Our target was Cmr5, a bacterial protein associated with the type III-B CRISPR RAMP module. The site was a mostly helical surface, with nonpolar side chains lying among polar groups and short stretches of loop.

This was the target sequence: MQQTMEQRRAAHAWRKAQEGVQQHGKDYVNDAKGLPALIMNSGLMQVMAFLEGKGGRHETLAAHLRDWLHQVQGTPVGFEPFMQHLLKAEPREFQAITAESFAWLRWLRQMAPAVKKGGS

And this was the starting design, a minibinder of 87 residues: NSNDEDDIELEGMRQEVQSLAGQIKRMLIGLHKKGKMSASEAIEIMKLVAKAMILALDAEDPDEGEEAVEAIEEIFEEVEEAVEAAQ

In silico complex, binder last:
Amino acid sequence: MQQTMEQRRAAHAWRKAQEGVQQHGKDYVNDAKGLPALIMNSGLMQVMAFLEGKGGRHETLAAHLRDWLHQVQGTPVGFEPFMQHLLKAEPREFQAITAESFAWLRWLRQMAPAVKKGGS
Amino acid sequence: NSNDEDDIELEGMRQEVQSLAGQIKRMLIGLHKKGKMSASEAIEIMKLVAKAMILALDAEDPDEGEEAVEAIEEIFEEVEEAVEAAQ
């Protein structure tokens, strides 16, 4: 039996939400809720640079997203090689990476608060 | 004067920073694809852009917001000069 792509997104997001909430509590939940709007308004490159600059829990969230993108699109997991990849990407690939980020984050922003409630 | 007027002004400054950040990103991608800027240089500039975005989001009053606007305007001018030099 093969999982659908939505099932794969949900399963990965659930695991990362567990890690993020365990490490950072409600701060991870809040960051995950706001991330899609930041990407929509500023673009994926700016948001990755933003999360890297803030560090700590923000970089944890950025790394979780890059881990998902690596598994499904083969992009690098590290900040600098990921940014180098985006700098070279054709517009269609850049758009595909951004769209997949939104698809995964739709699950993460729902999973993170569910994990927090389940763990209390 | 009220906090409502400050909040409106701050949001305008945040929107300006976001607009300039997008323009800088597009210029950096173009310069790099043309071979006029290394990936390392482009990434370092994006980090400076992110710092300005953090300043804008963390600002509590228009004076702090203006610091963010000034930071990103300086970056924009420098990158725009690099684009003009590359033509």

The structures and outcomes were all computed rather than measured, so read every effect on binding as a prediction. Each step was made on the best design so far, the incumbent, and judged against it. The first incumbent was the starting design, which had no reliable placement on Cmr5.

The first step, p.Ala39Thr in the binder's second helix, ranked worse. Neither version settled convincingly on the target, so contacts could not explain the difference, and the starting design stayed.

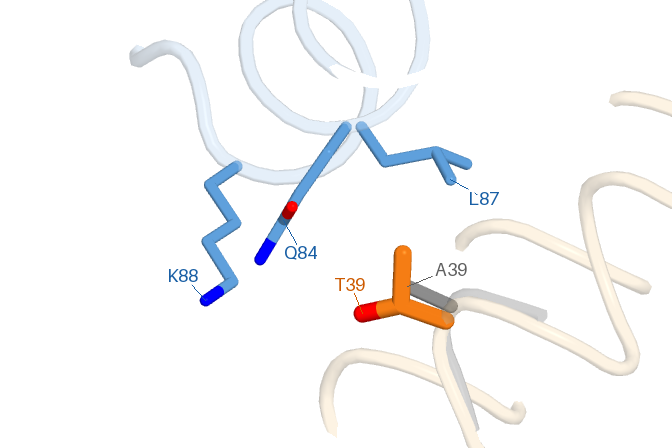
The p.Ala39Thr mutation beside target Gln84, Leu87 and Lys88, with the old side chain in gray, the new one in orange and the target's residues in blue. Dashes in these pictures mark polar contacts in a single prediction; the text counts only contacts that most of the models share.

Next came p.Met46Phe, in the same helix, and it ranked far better. The binder now took up a defined position, with Phe46 against target Met45, Gln46 and Met83 and its backbone hydrogen-bonded to Gln46. Aromatic rings pair well with methionine, and this rigid ring probably supplied an anchor that the flexible side chain had not. This design became the incumbent.

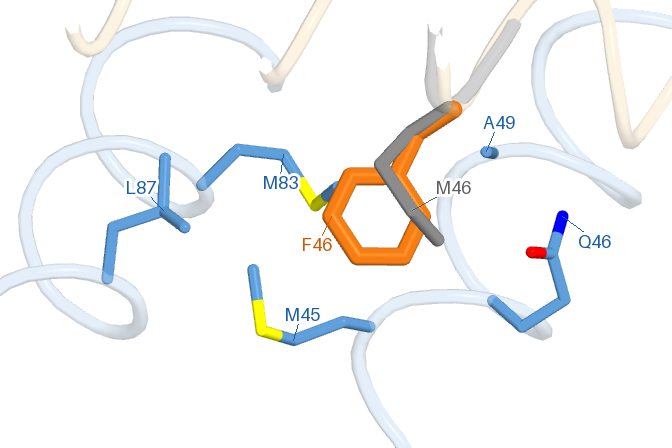
The p.Met46Phe mutation with target Met45, Gln46, Ala49, Met83 and Leu87.

The pair p.Ala39Ser/p.Gly65Ala was predicted to boost binding greatly, and both were carried forward. Binder Ser39 grazed target Gln84 and Leu87, as alanine had, and also Lys88. Position 65, in the binder's third helix, made no lasting target contact before or after. Elsewhere, binder Met53 gained packing against target Phe50. Serine may have suited an exposed edge, and alanine may have steadied its helix, but neither mutation was tested alone.

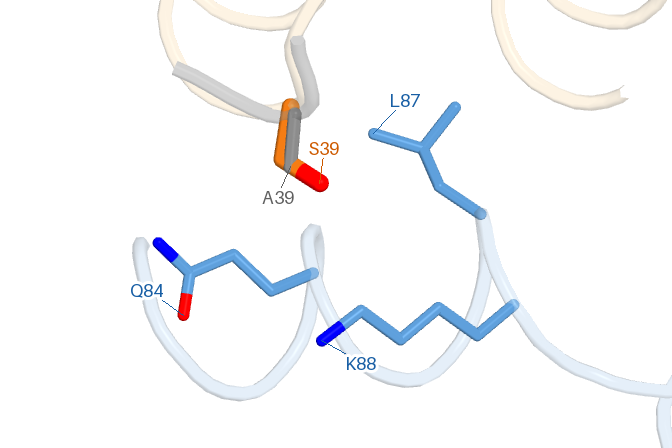
The p.Ala39Ser mutation near target Gln84, Leu87 and Lys88.

With p.Val49Ser/p.Ala50Val, both in the second helix, predicted affinity decreased sharply. Ser49 gave up valine's contact with target Gln46, while Val50 reached target Phe50 as well as Ala49. Binder Phe46 also picked up target Ala49, but binder Gln18, Ala42 and Ile43 lost their respective interactions with target Ser42, Leu87 and Phe79. Lost packing, crowding or both could have been responsible, and the pair was dropped.

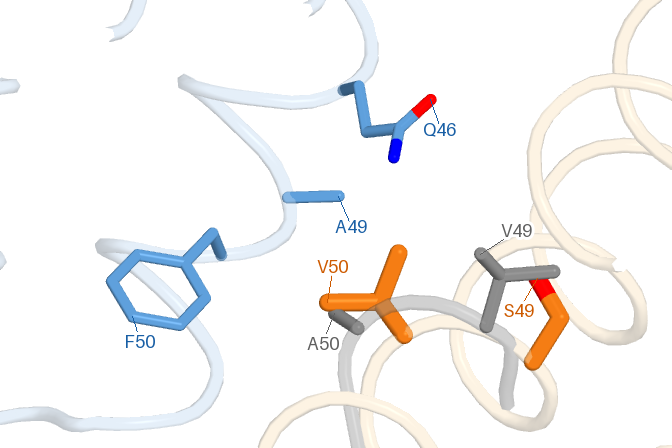
The p.Val49Ser/p.Ala50Val pair with target Gln46, Ala49 and Phe50.

A turn further along, p.Met53Tyr ranked far worse. Methionine had rested against target Gln46 and Phe50, whereas tyrosine only brushed Phe50. Hydrogen bonds from binder Gln18 to target Ser42 and from the binder's Phe46 backbone to target Gln46 also disappeared. The stiff ring apparently could not fit where methionine had.

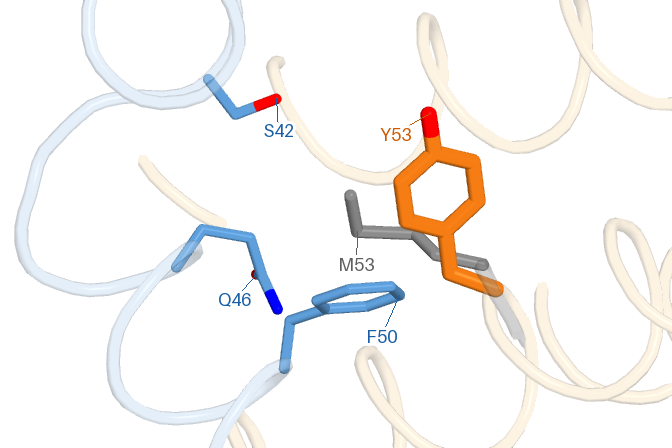
The p.Met53Tyr mutation with target Ser42, Gln46 and Phe50.

Then p.Ala50Glu was predicted to diminish binding severely. The alanine had sat against target Ala49, and with glutamate there the binder could no longer be placed reliably. Such a close, nonpolar approach probably left little room for a long, charged side chain.

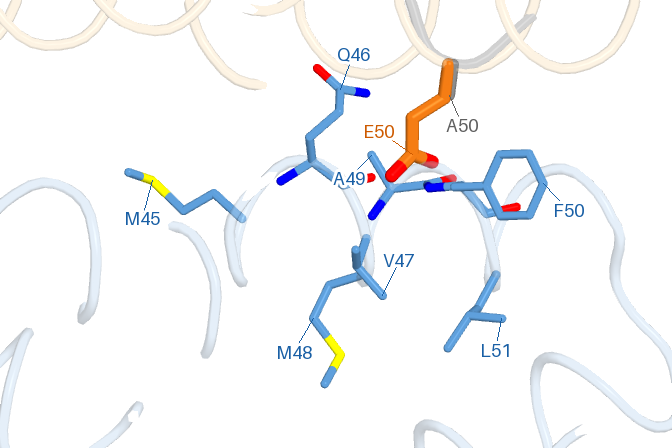
The p.Ala50Glu variant laid onto the earlier design's pose, with target residues Met45 through Leu51.

The mutation p.Ile54Arg, still in the second helix, ranked far below the incumbent. Isoleucine had covered target Phe50, Gly53 and Lys54, and arginine kept only Lys54. Binder Lys25 also lost its hydrogen bond to the target's Ser42 backbone, and binder Ile29 left target Met45. The likely cost was trading hydrophobic cover for a positive charge beside a lysine.

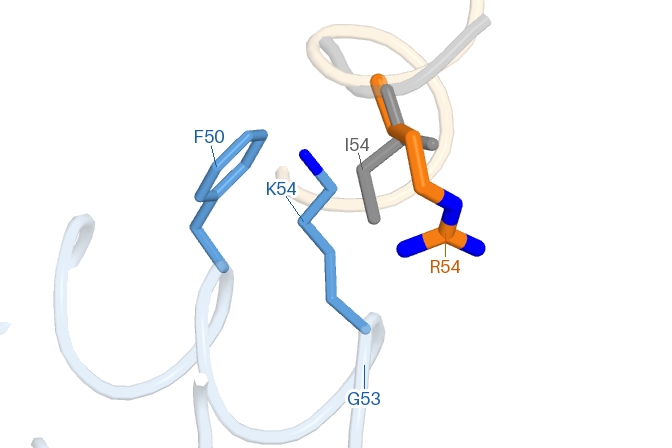
The p.Ile54Arg mutation with target Phe50, Gly53 and Lys54.

Predicted affinity decreased steeply with p.Met53Val. Methionine's packing against target Gln46 and Phe50 gave way to glancing contact with Ser42 and Gln46, and the same hydrogen bonds vanished as with tyrosine. Since both a ring and a short, branched side chain fared poorly, the position seemed to need methionine's reach and flexibility.

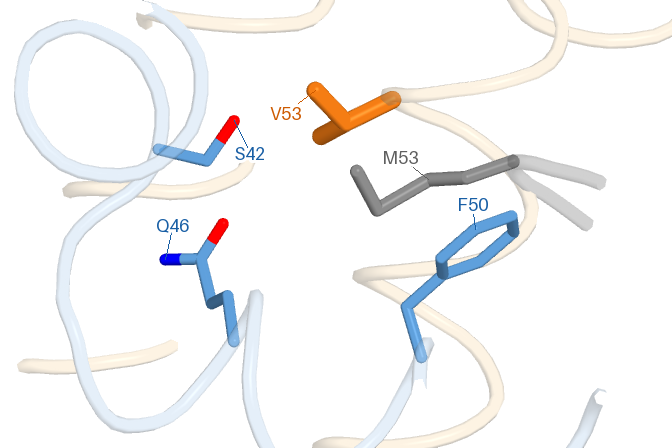
The p.Met53Val mutation with target Ser42, Gln46 and Phe50.

The next step, p.Phe46Thr, ranked far worse. Threonine merely skimmed target Met45, Gln46, Ala49 and Met83, without the ring's packing or the backbone hydrogen bond. Binder Lys25, Ile29 and Met53 also lost interactions with target Ser42, Met45 and Phe50, respectively. This supported the idea that phenylalanine seated both helices.

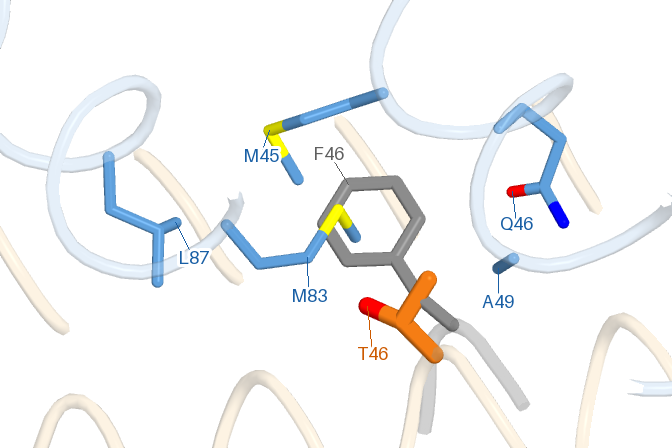
The p.Phe46Thr mutation with target Met45, Gln46, Ala49, Met83 and Leu87.

For p.Ala50Gln, the result was a large decrease in predicted affinity. Where alanine had touched target Ala49, glutamine left the binder without a dependable placement. Glutamine is neutral, so charge alone was unlikely to explain the glutamate result; size or polarity fitted both. The incumbent remained the design from the third step.

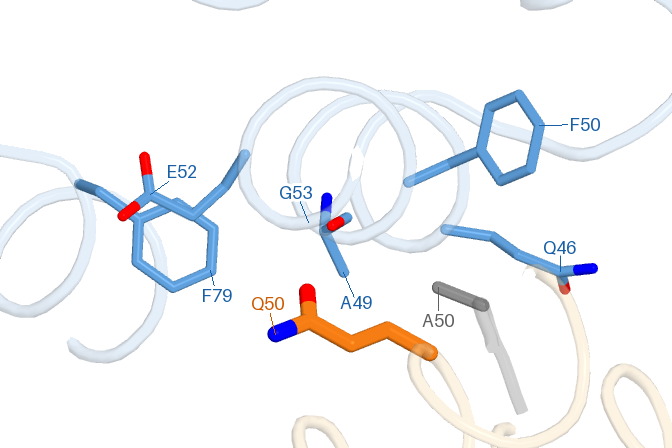
The p.Ala50Gln mutation with target Gln46, Ala49, Phe50, Glu52, Gly53 and Phe79.

In the binder's first helix, p.Lys25Glu increased predicted affinity greatly and gave a new incumbent. Lysine had hydrogen-bonded to the target's Ser42 backbone. Glutamate instead nestled against target Gly43 and Met45 and bonded to the backbone of Met45 and Gln46. Backbone NH groups near the start of a helix often lack partners, so an acceptor plausibly suited this spot. Meanwhile, binder Gln18 exchanged its side-chain bond to target Ser42 for one to Asn41 and packed against Leu38 and Asn41, while binder Ile43 lost target Phe79 and Leu87.

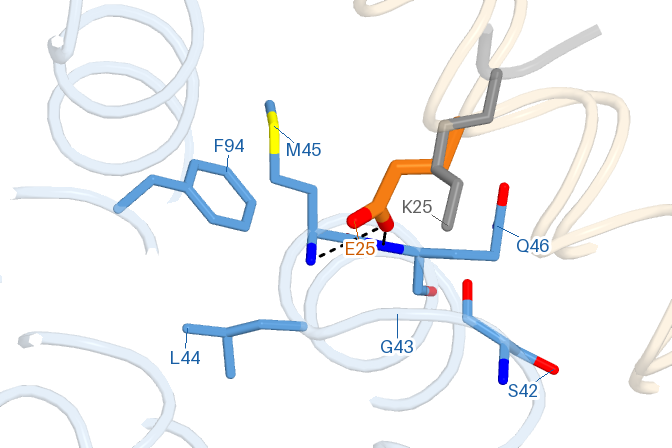
The p.Lys25Glu mutation with target Ser42 through Gln46 and Phe94.

Against that incumbent, p.Glu25Tyr ranked far worse. Tyrosine leaned on target Gln46 but made none of glutamate's backbone bonds, and binder Gln18 lost its hold on target Leu38 and Asn41. New packing by binder Ser39 on target Gln84, and by binder Ile43 and Phe46 on target Leu87, did not compensate. The ring was probably too bulky to approach the backbone in the same way.

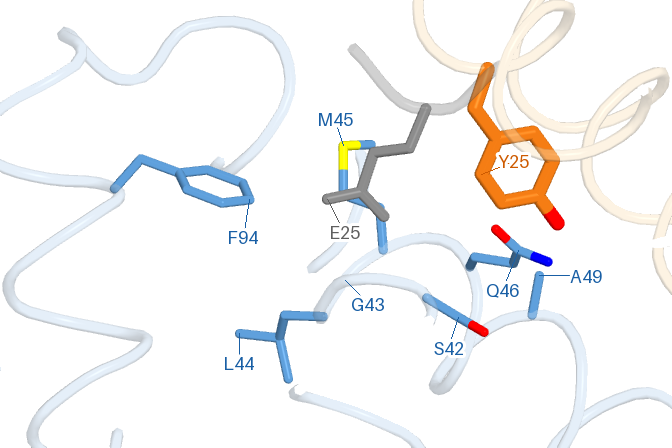
The p.Glu25Tyr mutation with target Ser42 through Gln46, Ala49 and Phe94.

With p.Glu25Gln, predicted affinity was essentially unchanged. Glutamine reproduced the packing on target Gly43 and Met45 and the bonds to the Met45 and Gln46 backbone, suggesting that accepting hydrogen bonds mattered more than carrying a charge. Glutamate stayed.

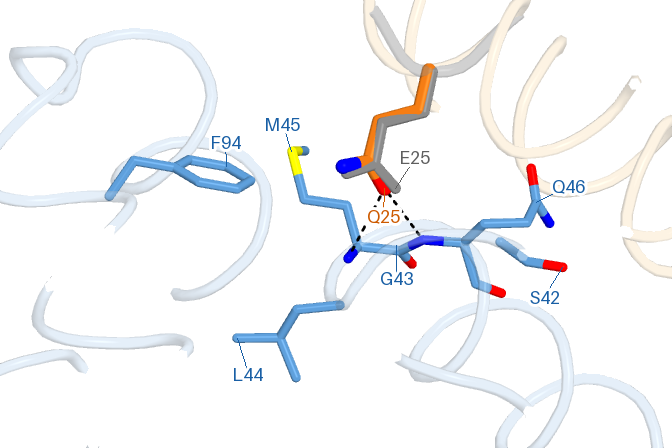
The p.Glu25Gln mutation with target Ser42 through Gln46 and Phe94.

Then p.Glu25Asp ranked about level with the incumbent and was not adopted. The shorter aspartate packed on target Gln46 and bonded only to that residue's backbone. Packing of binder Gln18 on target Asn41, and of binder Ala21 on target Gln46, was lost. A partial hold on this backbone was apparently enough.

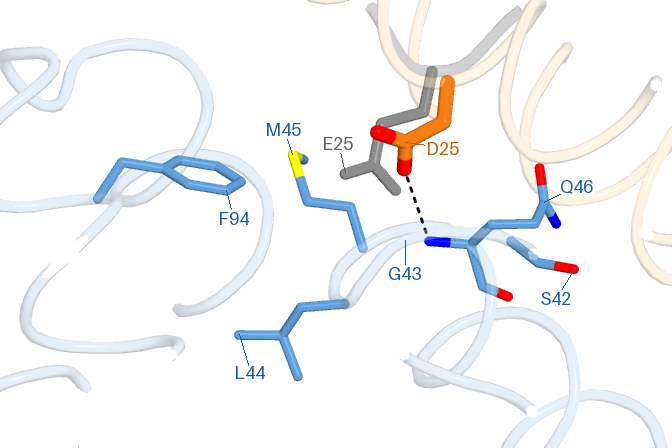
The p.Glu25Asp mutation with target Ser42 through Gln46 and Phe94.

The mutation p.Gly22Ala, in the first helix, made little difference to predicted binding. Glycine had only grazed target Asn41 and Ser42, whereas alanine packed against Ser42, with a hydrogen bond between their backbones. However, the binder's Gln18 backbone lost its bond to target Ser42, and binder His32 lost its bond to the target's Leu87 backbone. Gains and losses may have cancelled, and glycine was retained.

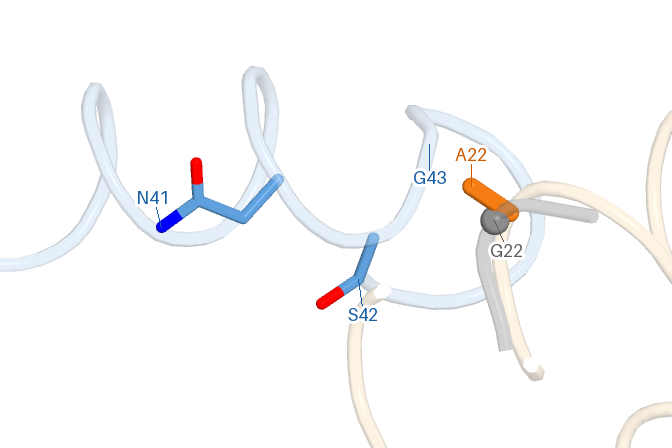
The p.Gly22Ala mutation with target Asn41, Ser42 and Gly43.

Further along that helix, p.His32Val ranked about the same, leaving the incumbent in place. Valine kept histidine's packing against target Leu87 but could not hydrogen-bond to its backbone, which suggested that this bond contributed little.

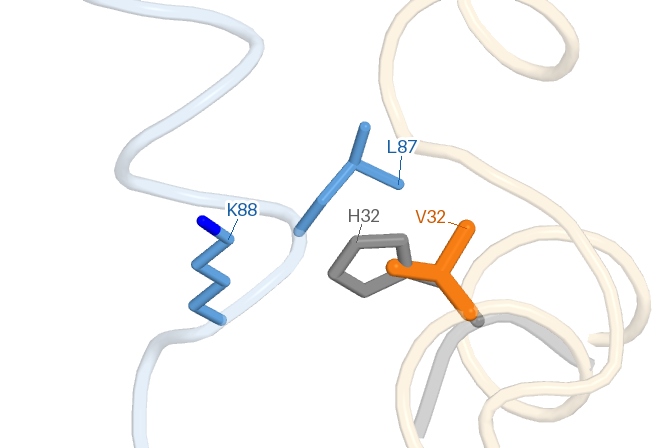
The p.His32Val mutation with target Leu87 and Lys88.

The best design overall therefore came from the eleventh step and carried p.Lys25Glu/p.Ala39Ser/p.Met46Phe/p.Gly65Ala. It ranked far better than the start and had a confidently predicted interface.

Its sequence was: NSNDEDDIELEGMRQEVQSLAGQIERMLIGLHKKGKMSSSEAIEIFKLVAKAMILALDAEDPDEAEEAVEAIEEIFEEVEEAVEAAQ

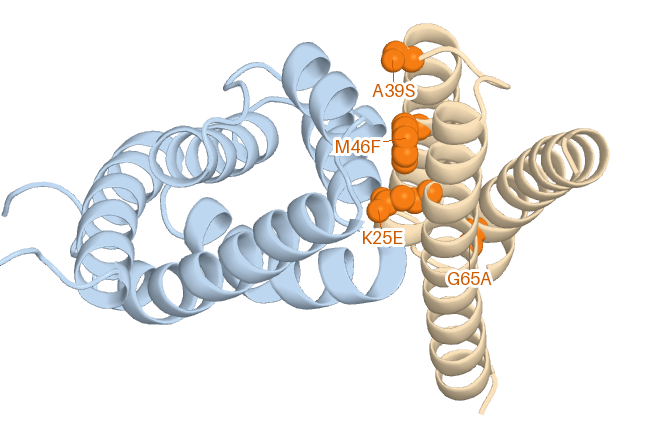
The final complex, with the target in pale blue, the binder in pale orange and the side chains that differ from the start as orange spheres.

So what did Cmr5 want from a binder? On the second helix, the predictions favored a closely fitted nonpolar face: an aromatic ring at 46 against target Met45, Gln46 and Met83, a small alanine at 50 opposite target Ala49, and a flexible methionine at 53 and an isoleucine at 54 around target Phe50. Binder Val49 belonged to that face, though it was never changed alone. Binder Lys47 and Asp58 flanked it with modelled salt bridges to target Glu80 and Lys54, whose value went untested. Binder Ser39 and Ala65 were supported only as a pair.

On the first helix, the predictions favored a hydrogen-bond acceptor at 25 facing the target backbone around Gln46, with glutamate, glutamine and aspartate doing about equally well, while binder positions 22 and 32 tolerated the changes tried. The binder residues to avoid, by these predictions, were lysine or tyrosine at 25, methionine or threonine at 46, long polar side chains at 50, tyrosine or valine at 53, and arginine at 54.